The SKP1-like protein presents a binder with a mixed chemical problem: a largely helical surface where aromatic and aliphatic side chains lie among charges and backbone groups. A partner must cover the hydrophobic parts without stranding the polar ones away from water. All structures and binding effects described here are computed, not measured.

The target sequence: MSTSEEKKLITLRSSDGESFEVEEAVAMQSQTIKHMIEDDCADNGIPLPNVTAKILAMVIEYCKNHHGSPKSDAAAVDDGGLKNWDADFVKVDQETLFDLILAANYLNIKDLLDLTCQTVADMIKDRTPEEIRKHFNIPNDFTPEEEEEVRRENQWAFE

The starting 75-residue minibinder: RRLREWLRRRWERAERTGNYFYLIEAVVEAAEHDPEGALEILREVARDIDPQTADALLTIFEKAYPALRERFRRR

Computed backbone of the complex, before any changes:
Amino acid sequence: MSTSEEKKLITLRSSDGESFEVEEAVAMQSQTIKHMIEDDCADNGIPLPNVTAKILAMVIEYCKNHHGSPKSDAAAVDDGGLKNWDADFVKVDQETLFDLILAANYLNIKDLLDLTCQTVADMIKDRTPEEIRKHFNIPNDFTPEEEEEVRRENQWAFE
Amino acid sequence: RRLREWLRRRWERAERTGNYFYLIEAVVEAAEHDPEGALEILREVARDIDPQTADALLTIFEKAYPALRERFRRR
């Protein structure tokens, strides 16, 4: 019987080789990580091959703020403040936002996935395709031949 | 039909380039053209694609599509 420690640390390894130590309770918000812990696959760190260090740090920060159980004598955390925090959390460039969506889906963190996906959904529901291209700052890397092919495909697809 | 193949080509380009914003643009364009059917066609295309990416993108469009349908149903 090992000692009873109240805090366990789990090591997460980003795709670009950085390691993050996270409290087990915080990491358990990810169903993917939870399953690995339950299968005893966390002893040497959990590799996350699809999540860069930048994105993983943001995901961990999200999970820490949403693991807002009062463990000390301090006052309880106000849920209204968490909504403001979430709103600020998703004020990122669109590339970062999409990377967070992919990470939240890979890690199966439902609340983060819902937050980030709803943010993108709000951005697209009132915009035309041209406004979306400008808003997301999508680089146009089409060659002239590719642009012509896309134009013909659009005419063909939409009659 | 043609829209399904067109969406598939756009999805494949997104996977090849790593830039999925072209697909977001394409889905809104498809919804503008066929607001009642475009989401089901996207779901069909997504079944043939990498499950991780498909789940994420479908989650975005499932949340956005009712508003897009209402916006474009003006017909």

The binder's first helix lies against the target's C-terminal end, near Trp156 and Phe158. Its second helix reaches across target Phe98, Pro129 and Ile138, and its fourth runs from target Asn105 to Arg127. Below, target residues are marked as such, and all others are the binder's. Each trial starts from the baseline, the best design so far.

The first trial, Arg10His with Leu57Phe, is predicted to match the baseline. Histidine keeps the hydrogen bond to target Asn154, and phenylalanine meets target Phe98 as leucine does. Each swap reproduces an existing contact, and neither is kept.

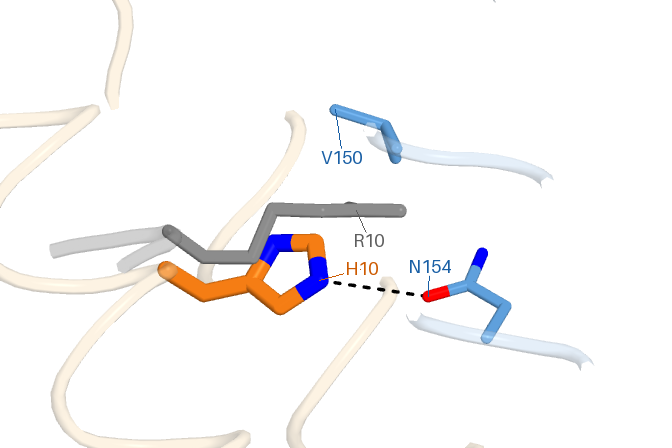
Arg10His is shown near target Val150 and Asn154, with the old side chain gray, the new one orange and target residues blue. These views use one predicted model apiece and draw its polar contacts as dashes; the text counts only contacts that most of the models share.

With Tyr22Ile and Gln52Asp, predicted affinity is similar. Tyr22 rests on target Ile138 and Phe142 and hydrogen-bonds to the backbone of target Pro139, whereas isoleucine only grazes target Ile138. Residue 52 still reaches target Asn105 through its own backbone, and Val28 gains contact with target Ile124. The baseline stands.

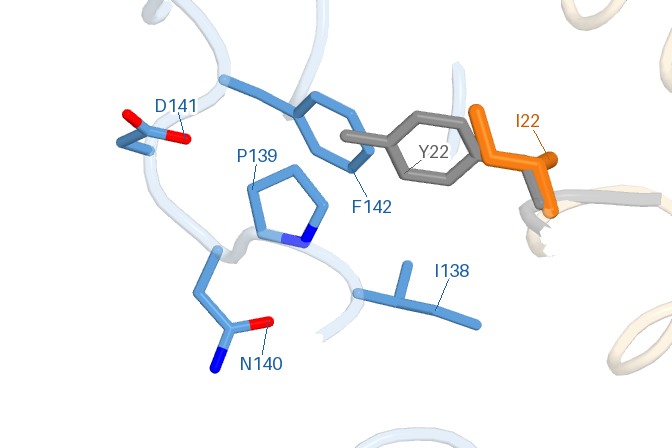
Tyr22Ile is shown beside the target stretch from Ile138 to Phe142.

Under Arg10Asn and Tyr22Leu, modelled binding holds. The hydrogen bond from position 10 to target Asn154 disappears, and leucine merely brushes target Ile138. Both original side chains thus seem less important than their contacts suggest, though both stay.

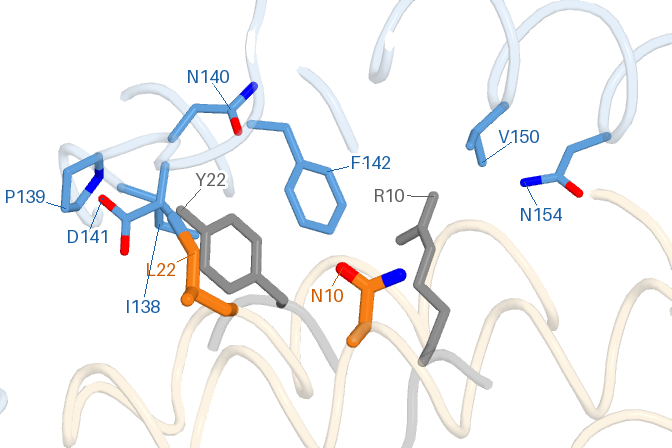
Tyr22Leu and Arg10Asn are shown with target Ile138 to Phe142, Val150 and Asn154.

The computed effect of Arg1Ser with Ala56Val is to improve binding. In the fourth helix, Ala56 touches only target Asn105, while valine also reaches target Phe98 and Ile101, although Ile60 loses target Phe98. Position 1 has no lasting contact in either form, so added hydrophobic burial by valine is the likelier, though unisolated, cause. Both swaps enter the baseline.

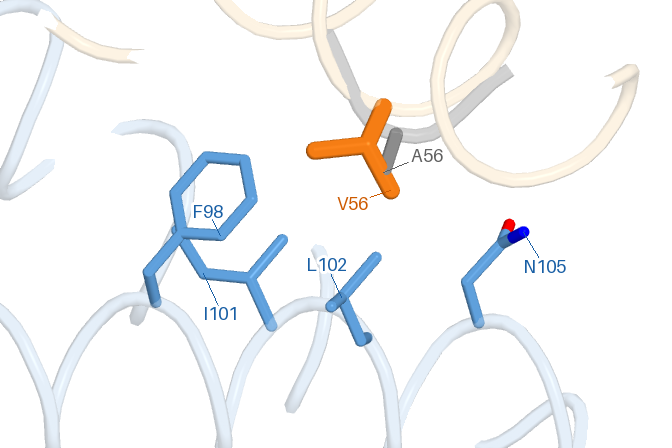
Ala56Val is shown among target Phe98, Ile101, Leu102 and Asn105.

Ile60Tyr with Leu68Trp is predicted to underperform the baseline by far and is dropped. Ile60 ordinarily sits against target Cys117 and Val120, and Leu68 against target Lys125. The variant cannot be placed reliably on the target, so crowding by the rings is only a conjecture.

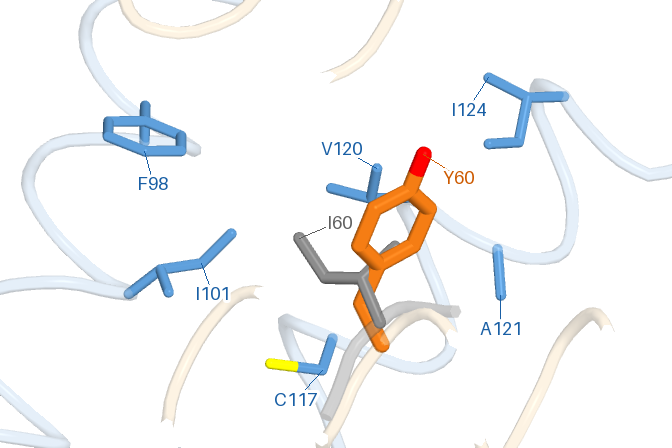
Ile60Tyr is shown with target residues including Cys117, Val120 and Ile124.

With Pro35Leu alone, predicted affinity is higher, and the swap is kept. Neither residue at this third-helix position steadily touches the target, while Arg10 loses its hydrogen bond to target Asn154 and Arg13 a salt bridge to target Glu153. The contacts do not explain the gain; replacing proline may alter how the binder's helices settle.

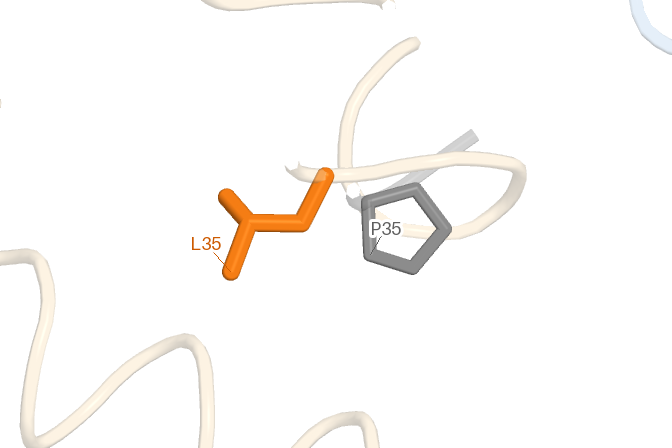
Pro35Leu is shown with the old binder overlaid on the new pose and no target residue close enough to draw.

Under His33Gln, modelled binding holds. Glutamine lies against target Phe158 as histidine does, suggesting that this contact needs no ring. Gln52 loses its backbone hydrogen bond to target Asn105 at no evident cost. Histidine stays.

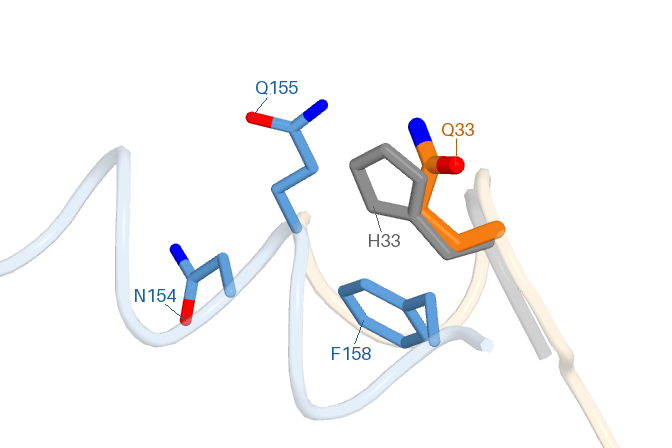
His33Gln is shown near target Asn154, Gln155 and Phe158.

The computed effect of Ile60Leu with Ala64Ile is to reduce binding sharply. Position 60 still touches target Cys117 and Val120, and position 64 target Ala121 and Ile124. However, Glu25, Val28 and Val56 lose target Ile132, Ile124 and Phe98, respectively. Altered branching and added bulk may wedge the surfaces apart, and the pair is discarded.

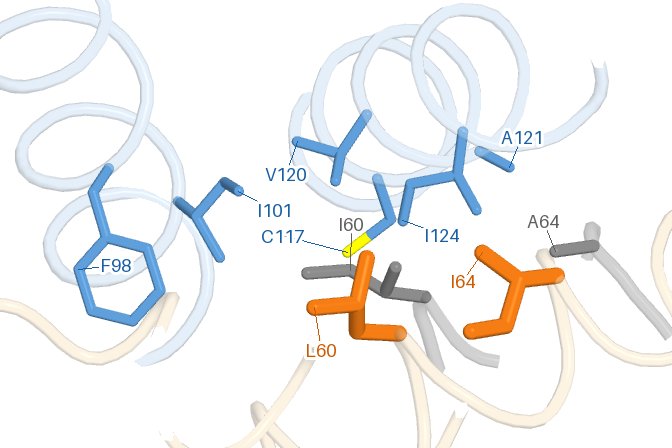
Ile60Leu and Ala64Ile are shown with target residues including Cys117, Val120, Ala121 and Ile124.

Arg10Asp with Asp34Phe is predicted to fall far below the baseline, which stands. Position 10 makes no lasting contact before or after. Phe34, in a loop, gains target Phe158 while Leu3 loses it, so the new ring may displace an existing partner, although the charge reversal could also matter.

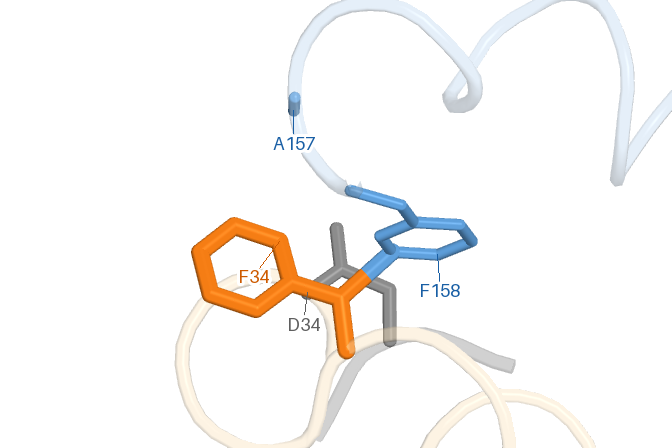
Asp34Phe is shown near target Ala157 and Phe158, with the old binder overlaid on the new pose.

With Asn19Thr and Arg71Trp, predicted affinity is lower, and neither swap survives. Position 19 only skims the target in either form. Arg71 donates hydrogen bonds to the backbone of target Lys125 and Arg127, whereas tryptophan finds no stable partner, and Ala67 also leaves target Lys125. This end of the fourth helix probably loses an anchor.

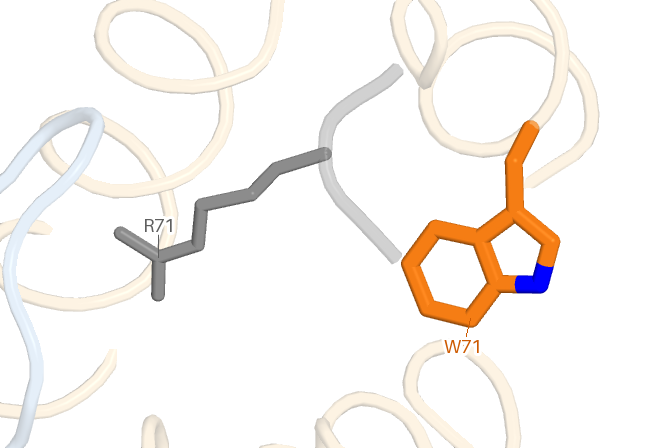
Arg71Trp is shown with the old binder overlaid on the new pose and no target residue within drawing range.

Under Glu25Leu and Ala67Tyr, modelled binding holds. Leucine forfeits the salt bridge to target Arg133 but still touches it and target Pro129 and Ile132, adding target Ile138. Tyrosine, like alanine, meets target Lys125. Hydrophobic contact may compensate for the ion pair, and the baseline is unchanged.

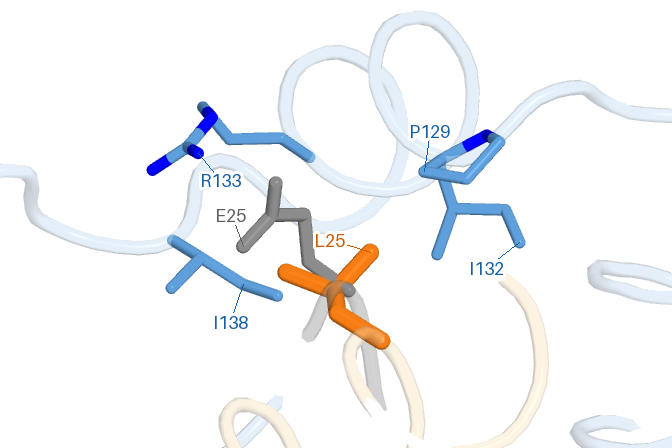
Glu25Leu is shown among target Pro129, Ile132, Arg133 and Ile138.

The computed effect of Arg2Gln with Ile24Lys is to weaken binding greatly, and both are set aside. In the baseline, Arg2 lies on target Trp156 and Ile24 on target Ile124. The variant yields no trustworthy arrangement to inspect, but a charge in hydrophobic surroundings is a plausible cause.

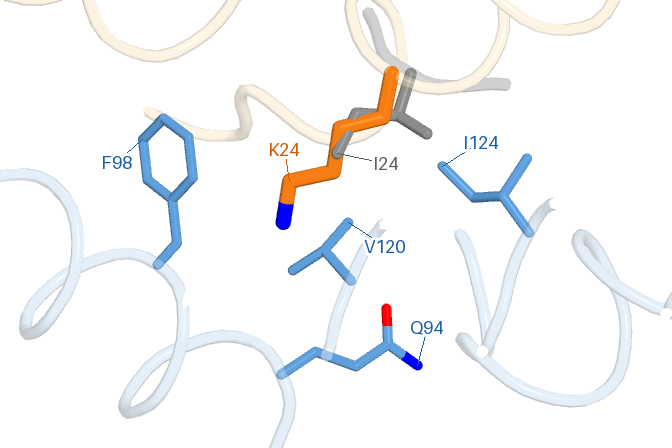
Ile24Lys is shown with target Gln94, Phe98, Val120 and Ile124.

Leu3Phe with Ile60Leu is predicted to underperform the baseline severely and is dropped. Phenylalanine retains target Phe158, while Leu60 keeps target Val120 but loses target Cys117. Ile60Leu is now common to two large declines, which implicates side-chain shape without isolating it.

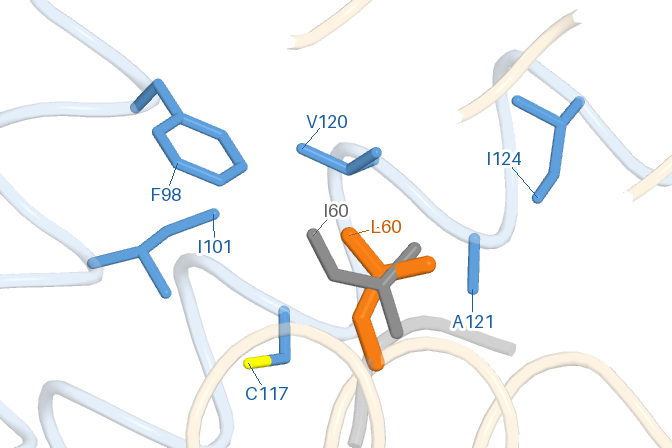
Ile60Leu is shown with target residues including Ile101, Cys117 and Val120.

With Arg2Val and Arg71Ala, predicted affinity is much lower. Valine gives up target Trp156 and only grazes target Glu153, while alanine cannot supply arginine's hydrogen bonds to the target backbone. His33 also loses target Phe158. Either swap could be responsible, and both arginines stay.

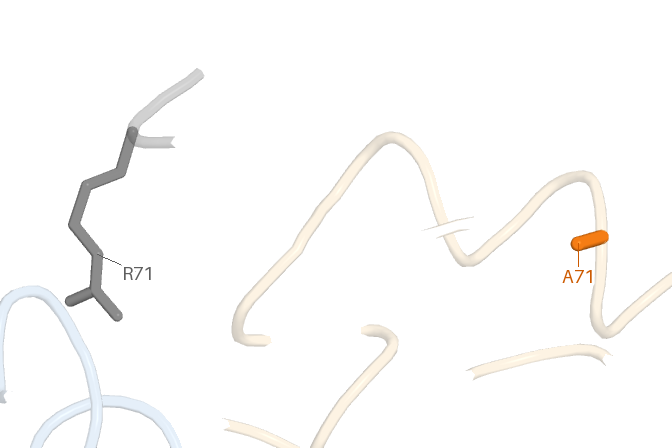
Arg71Ala is shown with the old binder overlaid on the new pose and no target residue near enough to include.

Under Val28Phe and Glu29Val, modelled binding worsens greatly. Val28 fits against target Ile124, Pro129 and Ile132, but the larger phenylalanine loses the first of these. Position 29 trades target Pro129 for a faint touch on target Phe158. The ring may be too big to seat here, and neither swap is kept.

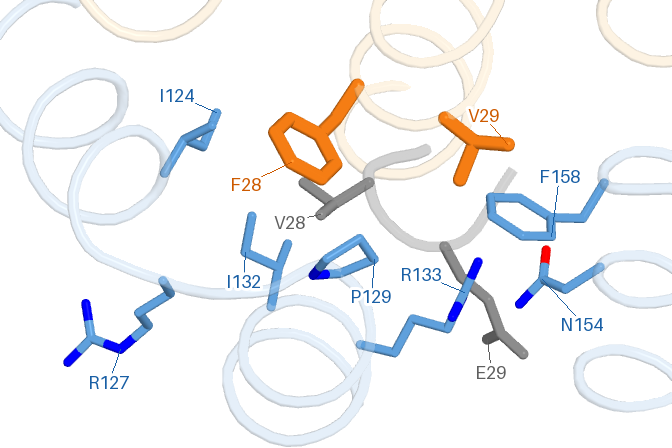
Val28Phe and Glu29Val are shown with target residues including Ile124, Pro129, Ile132 and Phe158.

The computed effect of Leu3Met with Phe21Tyr is to improve binding, and both join the baseline. Methionine keeps target Phe158. Tyrosine preserves the ring's contacts with target Gln94, Phe98, Phe136 and Ile138 and adds a hydrogen bond to the backbone of target Gln94. Its hydroxyl is an attractive explanation, though flexible methionine may contribute.

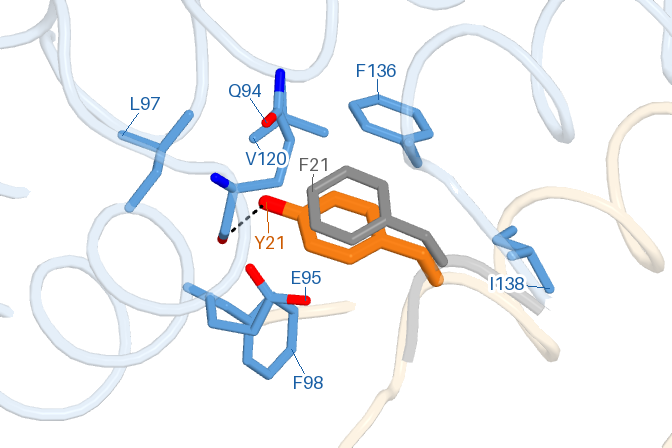
Phe21Tyr is shown with target residues including Gln94, Phe98, Phe136 and Ile138.

Met3Ile with Ile60Trp is predicted to trail the baseline by a wide margin and is discarded. Ile3 leaves target Phe158 and scarcely reaches target Ala157. Tryptophan adds target Ile124 to the contacts of position 60, but Phe61 loses that residue, and Gln52 loses hydrogen bonds to target Asn105 and Tyr106. The indole may shift the fourth helix.

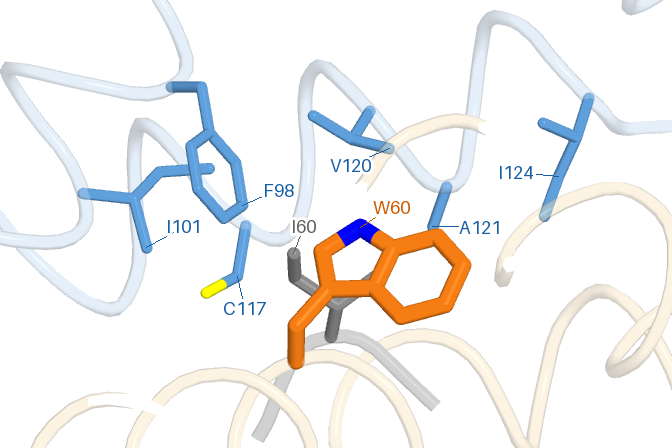
Ile60Trp is shown with target residues including Cys117, Val120 and Ile124.

With Arg13Glu and Val28Leu, predicted affinity is lower, so the baseline stands. Reversing the charge removes the salt bridge to target Asp141, while leucine touches target Pro129 in place of target Ile124 and Ile132. Lost attraction and poorer fit are both plausible causes.

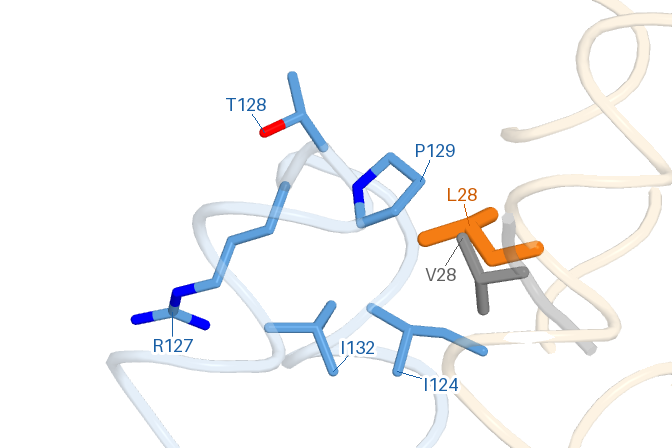
Val28Leu is shown among target Ile124, Arg127, Thr128, Pro129 and Ile132.

The best design carries Arg1Ser, Leu3Met, Phe21Tyr, Pro35Leu and Ala56Val. It is predicted to bind far better than the start, with a confidently modelled interface.

Its sequence: SRMREWLRRRWERAERTGNYYYLIEAVVEAAEHDLEGALEILREVARDIDPQTADVLLTIFEKAYPALRERFRRR

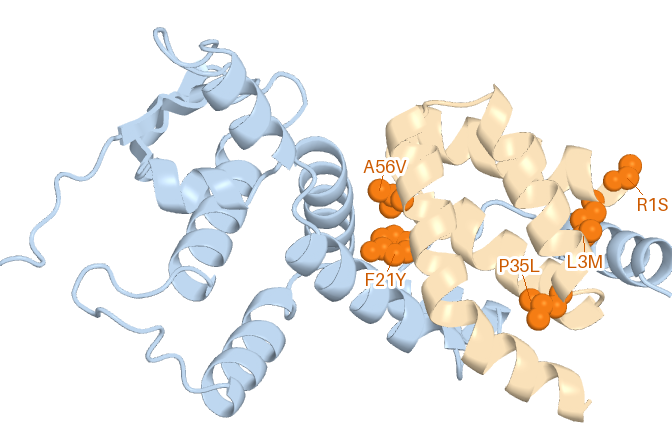
The final complex is shown with the target pale blue, the binder pale orange and side chains that differ from the start as orange spheres.

The predictions favor a closely fitted hydrophobic center on the second and fourth helices: Val56 against target Phe98 and Ile101, Ile60 against target Cys117 and Val120, and Ile24, Val28 and small Ala64 around target Ile124. They favor a hydroxyl-bearing ring at 21, methionine or leucine at 3 beside target Phe158, and leucine over proline at 35, away from the interface. At the rim, they favor arginines at 2, 13 and 71, facing the target's Trp156, Asp141 and backbone near Lys125, respectively. Positions 22, 25, 33 and 67 appear more forgiving.

Since most swaps come in pairs, individual preferences remain inferences. Within that limit, the predictions favor avoiding larger side chains at 28 and 64, leucine or aromatic rings at 60, a charge at 24, and the loss of those rim arginines.